A phenylalanine in a loop of acylphosphatase offers a binder a broad, nonpolar ring to gather around. That enzyme was the target here, and the binder was a nanobody of 115 residues.

Target sequence: MKRKRLTIHGRVQGVGFRAAAKQKADYLGICGWVKNQPDGTVLMEAEGEETVLNTFVDEISKGPTPFSSIRHIDQEDREDSKQHNKFKVIH

Starting nanobody: QVQLVESGGGLVQAGGSLRLSCAASGFTISTYNVYWYRQAPGKEREWVAAIENIRGRKEYADSVKGRFTISRDNAKNTVYLQMNSLKPEDTAVYYCYVDSRPEYWGQGTQVTVSA

A model of the two together, with the target as the first chain:
Amino acid sequence: MKRKRLTIHGRVQGVGFRAAAKQKADYLGICGWVKNQPDGTVLMEAEGEETVLNTFVDEISKGPTPFSSIRHIDQEDREDSKQHNKFKVIH
Amino acid sequence: QVQLVESGGGLVQAGGSLRLSCAASGFTISTYNVYWYRQAPGKEREWVAAIENIRGRKEYADSVKGRFTISRDNAKNTVYLQMNSLKPEDTAVYYCYVDSRPEYWGQGTQVTVSA
Repeated sequence: MKRKRLTIHGRVQGVGFRAAAKQKADYLGICGWVKNQPDGTVLMEAEGEETVLNTFVDEISKGPTPFSSIRHIDQEDREDSKQHNKFKVIH
Repeated sequence: QVQLVESGGGLVQAGGSLRLSCAASGFTISTYNVYWYRQAPGKEREWVAAIENIRGRKEYADSVKGRFTISRDNAKNTVYLQMNSLKPEDTAVYYCYVDSRPEYWGQGTQVTVSA
């Protein structure tokens, strides 16, 4: 079980990113949350099995909606034992 | 008050057509990208179609390309989804969505396609 904090830079707000991230997370069984930040980035926490989590991050990095583009993702490994039961869009 | 209200759902036989409407109030819909999603029983919500606010570019999921057409009528502040050649697999609740701050979802409209 691995957990990552992601700060996602690019054309990522107003482009359906949060809904698409939830769709992919639910499909893959990834738990956590995603929110828009006041600075224009998207902040996300994602947890799951390492291989599945890496797949999720890779798919997010490709731009999960037709109108989004990813410039850069800051990733931070989180190894705390905190667990999420689902993936939420938060505000 | 900001609202998105879907309408136009119903029961239709396979091969038939429906037009869904997403009427916006409290904001100008043409200033946002607008997305149609659907959720079939027992499945996760999935993206179906989108229309871009600036360029008006239209995009579709592979499963609906050539059968569904998204469009926008700015005078009526409404986005449409024309669904042709409907299949039982298209049965779902259809939602319109705007990724604004805060984000808005419509209430959903049921589409049921019988064999």

Residues are numbered sequentially along each chain, without an antibody numbering scheme. Nothing was measured: the structures were predicted, and every statement about binding was inferred from them.

The ring was the target's F67, next to P66. The site also included a loop running from G14 to G16 and the helix after it, which carried R18 and A19. Each variant made one substitution in the working design, the best-ranked nanobody up to that point.

## Y97D

The nanobody's Y97, in CDR3, rested against the target's A19. With aspartate in its place, computed binding went down, and no reliable arrangement of the complex emerged. A short, charged side chain was probably a poor substitute for a ring beside the methyl group of alanine.

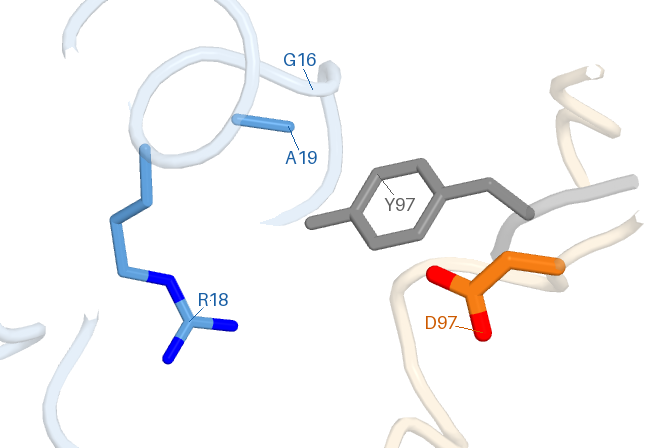
Y97D is shown near the target's G16, R18 and A19, with the old side chain gray, the new one orange and target residues blue. The close-ups each come from a single predicted structure, whose polar contacts are dashed; the text goes by what most predictions agree on, which may be fewer bonds.

## E103Q

E103 in CDR3 formed a salt bridge with the target's R18 and lay against both R18 and H91. The glutamine variant scored below the working design and could not be placed with confidence. Glutamine has nearly the shape of glutamate, so the missing negative charge was the likeliest cause.

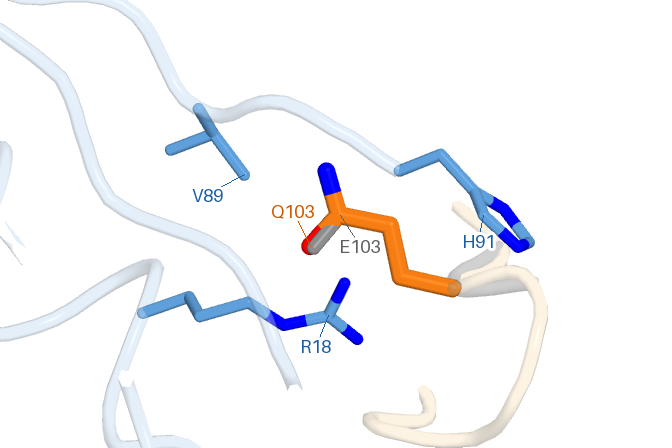
E103Q is shown with the target's R18, V89 and H91.

## S100T

S100 in CDR3 hydrogen-bonded to the target's R18 through its backbone. Threonine here was predicted to be neutral, and the working design kept serine. The backbone bond survived, as it plausibly could with a similar side chain, although the salt bridge between the nanobody's E52 and the target's R11 disappeared.

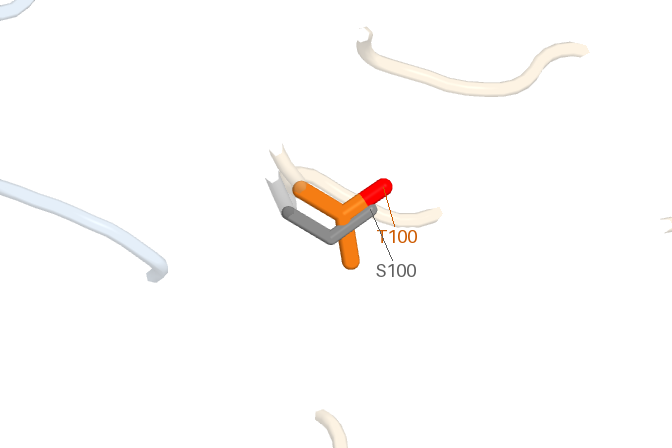
S100T is shown with no target residue near enough to draw.

## E103K

Lysine replaced the glutamate that paired with the target's R18 and touched H91. This substitution was predicted to be deleterious, and the binding mode became uncertain. Beyond removing an attraction, it would have set a positive charge next to arginine.

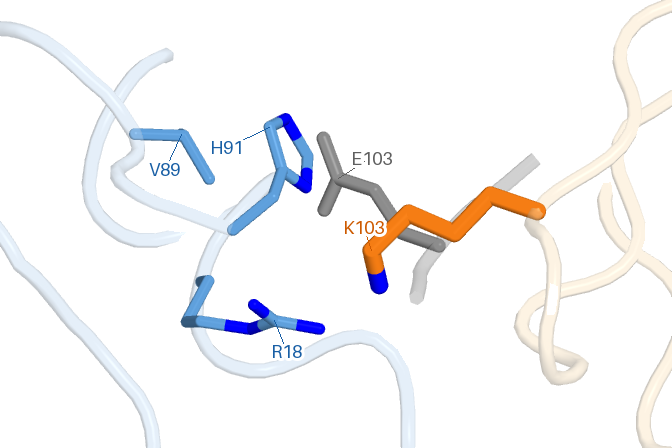
E103K is shown beside the target's R18, V89 and H91.

## S100V

Valine was tried in place of S100, whose backbone bonded to the target's R18. The variant underperformed in silico and yielded no dependable complex. Valine resembles the tolerated threonine in shape but lacks a hydroxyl, so a polar group may have helped CDR3 hold its form. The target contacts alone did not explain the difference.

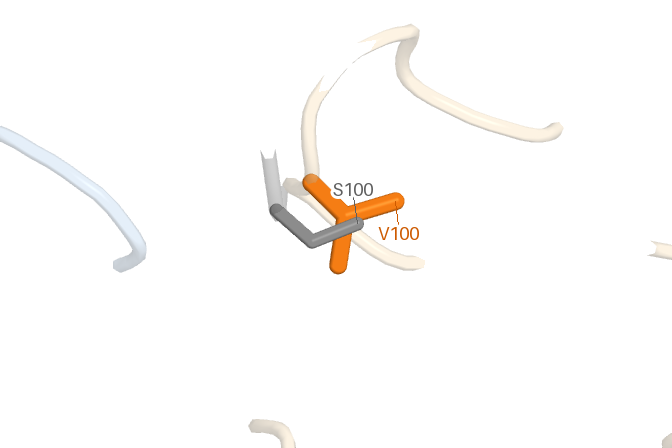
S100V is shown, with the target too distant for any residue to appear.

## Y97R

Arginine took the place of the tyrosine lying against the target's A19. Computed binding fell, with no trustworthy placement of the nanobody. Both charges had now fared poorly here, suggesting that this spot preferred an uncharged surface.

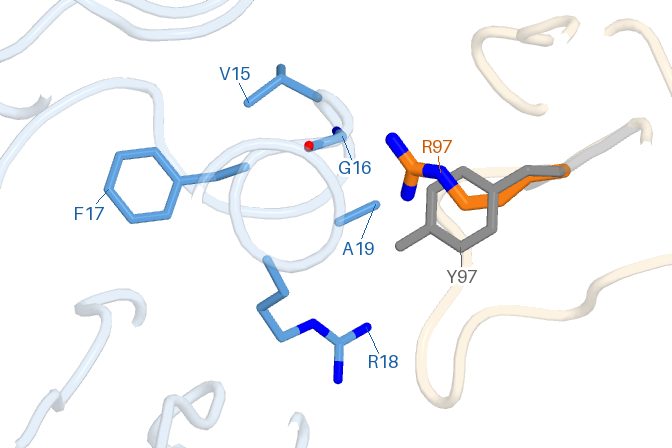
Y97R, laid onto the earlier design's pose, is shown with the target's V15, G16, F17, R18 and A19.

## Y35R

Y35 in CDR1 touched the target's V15, G16 and F67 and hydrogen-bonded to the backbone of V15 and G16. Its arginine variant scored below the working design, and the prediction did not settle on a convincing complex. A flexible, charged chain presumably could not replace an aromatic ring between valine and phenylalanine.

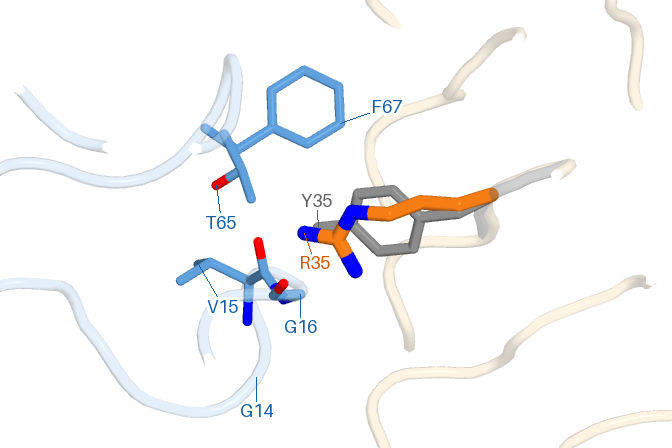
Y35R, overlaid on the earlier design's pose, is shown with the target's G14, V15, G16, T65 and F67.

## A50Y

The small A50 in CDR2 sat against the target's F67. Enlarging it to tyrosine was predicted to be deleterious and left the nanobody's position in doubt. Aromatic rings often associate well, but this one probably claimed space that F67 needed.

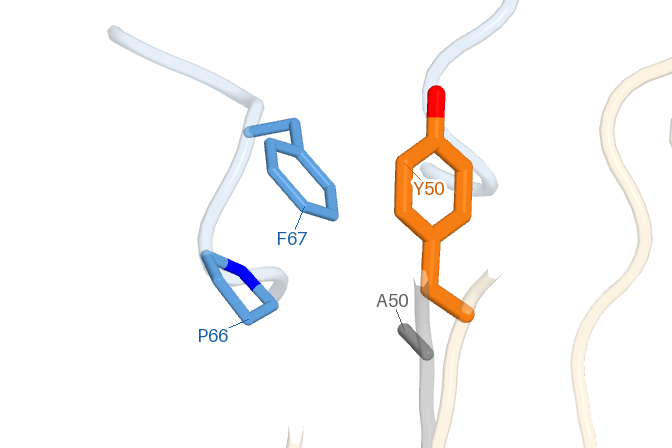
A50Y is shown with the target's P66 and F67.

## D99T

D99 in CDR3 nestled against the target's G14 and G16, hydrogen-bonded to the backbone from G14 through F17, and formed a salt bridge with R18. Threonine drove computed binding down, and no credible complex was obtained. A carboxylate suits a run of backbone NH groups backed by an arginine, and a neutral hydroxyl was unlikely to reproduce that network.

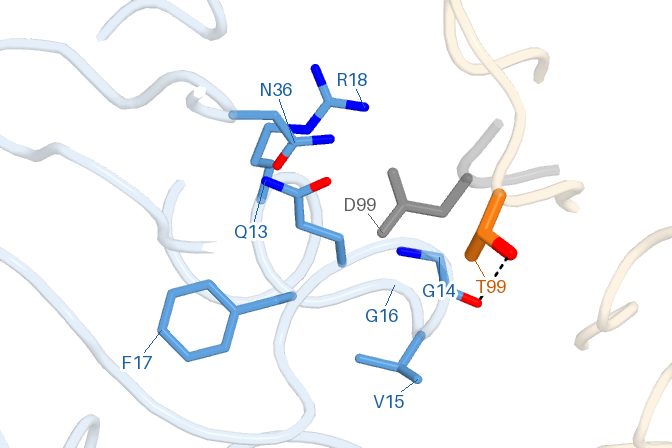
D99T is shown among the target's Q13, G14, V15, G16, F17, R18 and N36.

## E103W

Tryptophan replaced E103, which contacted the target's R18 and H91. It underperformed in silico, leaving the docking unresolved. Although an indole can stack with arginine or histidine, it shared with glutamine and lysine the lack of a negative charge, which again seemed the simplest explanation.

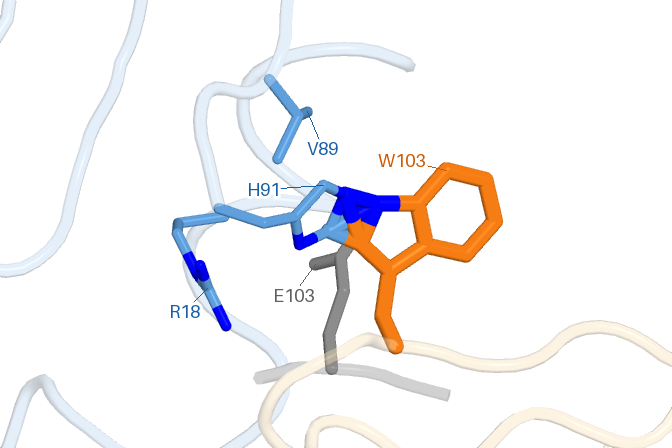
E103W is shown next to the target's R18, V89 and H91.

## Y35F

Phenylalanine removed only the hydroxyl of Y35, the residue that touched the target's V15, G16 and F67 and bonded to the loop backbone. Computed binding went up, and this variant became the working design. F35 kept the same neighbors while giving up the hydrogen bonds. Burying a hydroxyl means stripping away its water, and those bonds may not have repaid the cost.

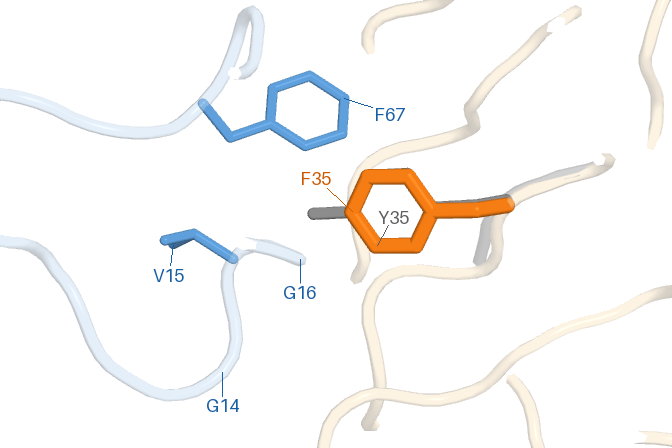
Y35F is shown with the target's G14, V15, G16 and F67.

## P102Y

P102 in CDR3 had no consistent contact with the target. The tyrosine variant outperformed the working design in silico and was carried forward. Y102 reached the target's H91, and the backbone of the nanobody's R101 gained a hydrogen bond to the target's R18. The added ring contact may have helped, as may the freedom the backbone gained on losing proline.

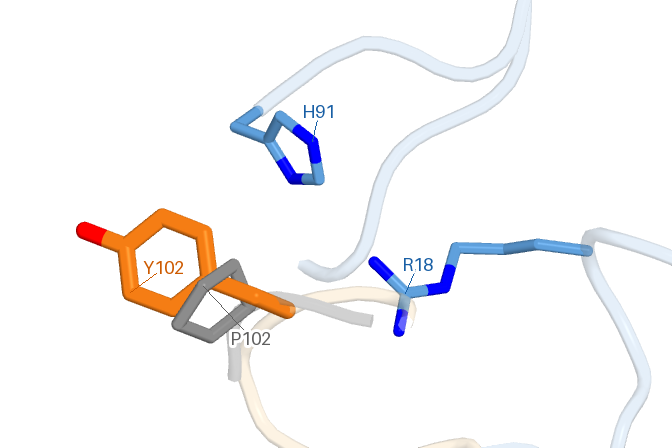
P102Y is shown with the target's R18 and H91.

## A50F

Phenylalanine was substituted for the alanine beside the target's F67. Computed binding dropped sharply, and the complex could no longer be modelled reliably. Since rings with and without a hydroxyl had both fared poorly, bulk was the probable problem.

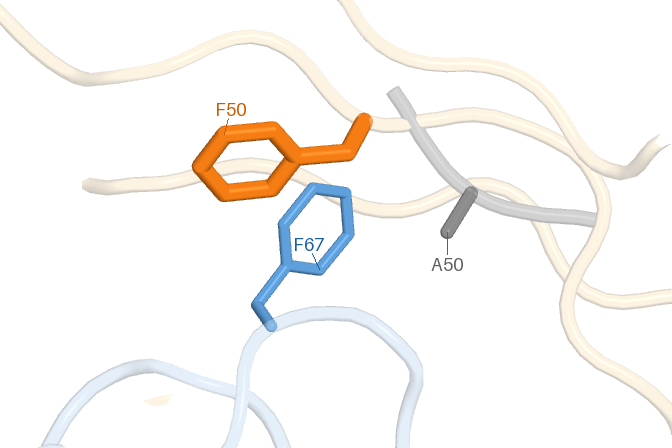
A50F is shown beside the target's F67.

## E59M

E59 in CDR2 lay along the target's P66 and F67. Methionine there was predicted to be deleterious. M59 touched the same residues, so the contacts did not explain the decline, and a more hydrophobic side chain brought no advantage despite its nonpolar neighbors.

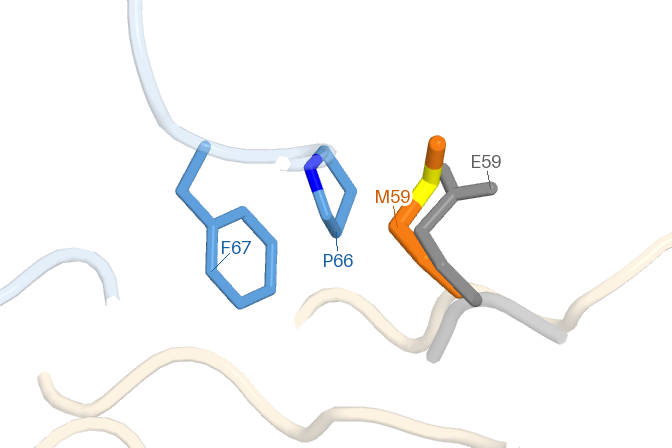
E59M is shown with the target's P66 and F67.

## Y32D

Y32 in CDR1 made no lasting contact with the target. With aspartate there, the variant scored below the working design. D32 did not engage the target either, but the backbone bond from the nanobody's R101 to the target's R18 was lost. The tyrosine may therefore have supported CDR3 from within the nanobody.

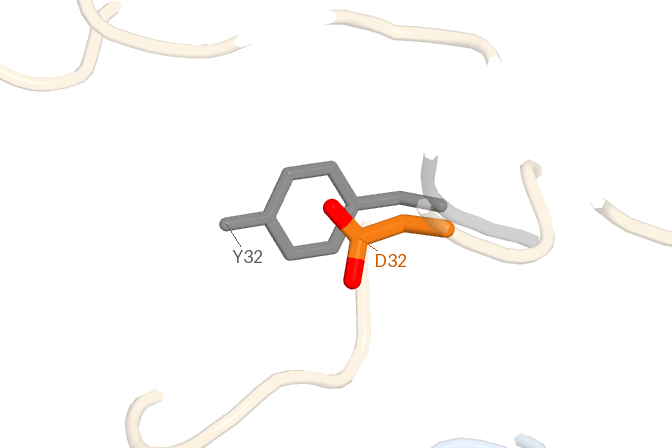
Y32D is shown with no target residue within drawing range.

## Y97F

Y97, still resting on the target's A19, was changed to phenylalanine. The substitution was predicted to be strongly beneficial and entered the working design. F97 contacted the target's G16 as well as A19, and the surrounding interface shifted.

The nanobody's F35 traded contact with G16 for P66, and its E52 came to lie against the target's R11. The backbone bond to the target's Q23 passed from the nanobody's W47 to R45, while its E44 lost contact with the like-charged target residue D26. Removing the hydroxyl probably let the ring seat better, consistent with the poor showing of charged residues here.

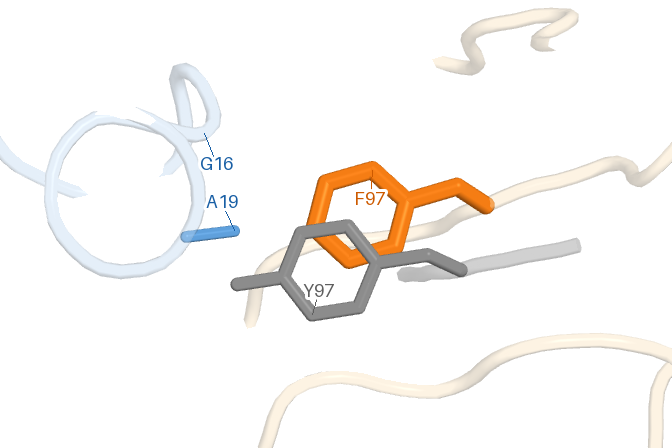
Y97F is shown with the target's G16 and A19.

## F35H

F35 now touched the target's V15, P66 and F67. Histidine in its place scored far below the working design. H35 retained only F67, while the nanobody's E52 stopped lying against the target's R11 and its E59 lost P66. A smaller, more polar ring apparently filled this space poorly, in keeping with phenylalanine's advantage over tyrosine and arginine.

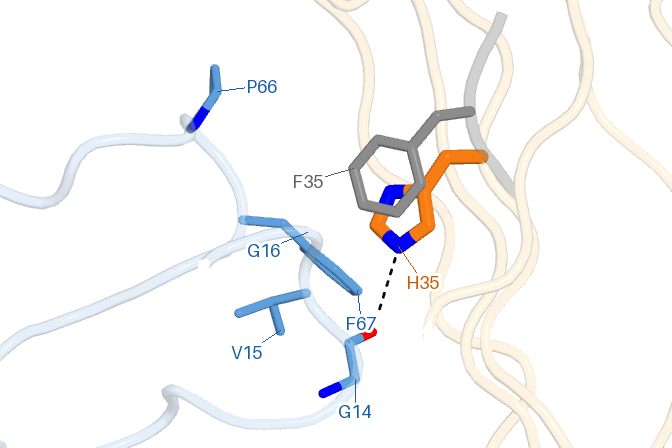
F35H is shown with the target's G14, V15, G16, P66 and F67.

## The resulting design

The best design overall combined Y35F, P102Y and Y97F. It far outperformed the starting nanobody in silico, and its interface was predicted with confidence.

Final nanobody: QVQLVESGGGLVQAGGSLRLSCAASGFTISTYNVFWYRQAPGKEREWVAAIENIRGRKEYADSVKGRFTISRDNAKNTVYLQMNSLKPEDTAVYYCFVDSRYEYWGQGTQVTVSA

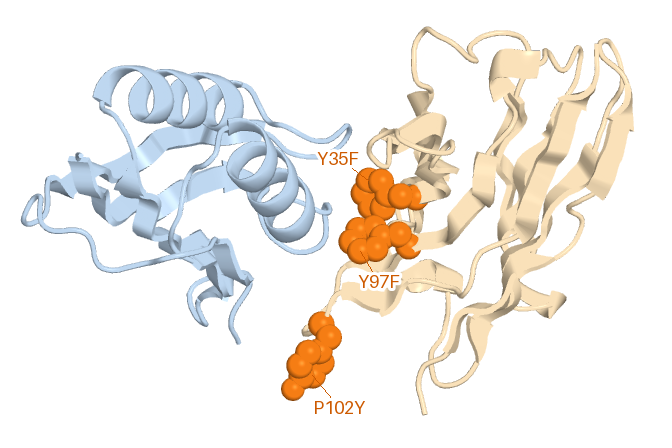
The whole final complex is shown with the target pale blue, the nanobody pale orange and the side chains that differ from the start as orange spheres.

## What this target wants

The predictions favored nonpolar rings at nanobody positions 35 and 97, covering the target's V15, G16, A19, P66 and F67. Phenylalanine was the best residue tried at both, and polar or charged alternatives ranked lower. Beside F67, they favored a small alanine at position 50 over an added ring, and glutamate over methionine at 59.

Around the target's R18, the predictions favored acidic residues. The nanobody's D99 engaged both that arginine and the backbone from G14 to G16. E103 outranked every replacement tried, although in the final model it lay against the target's R18 and V89 and bonded to the backbone of A19 without its original salt bridge.

The models also favored serine or threonine at nanobody position 100, tyrosine at 102 to reach the target's H91, and keeping Y32 despite its lack of steady target contact. The changes they argued against were chiefly adding polarity at 35 or 97, crowding position 50, and removing the carboxylates at 99 and 103.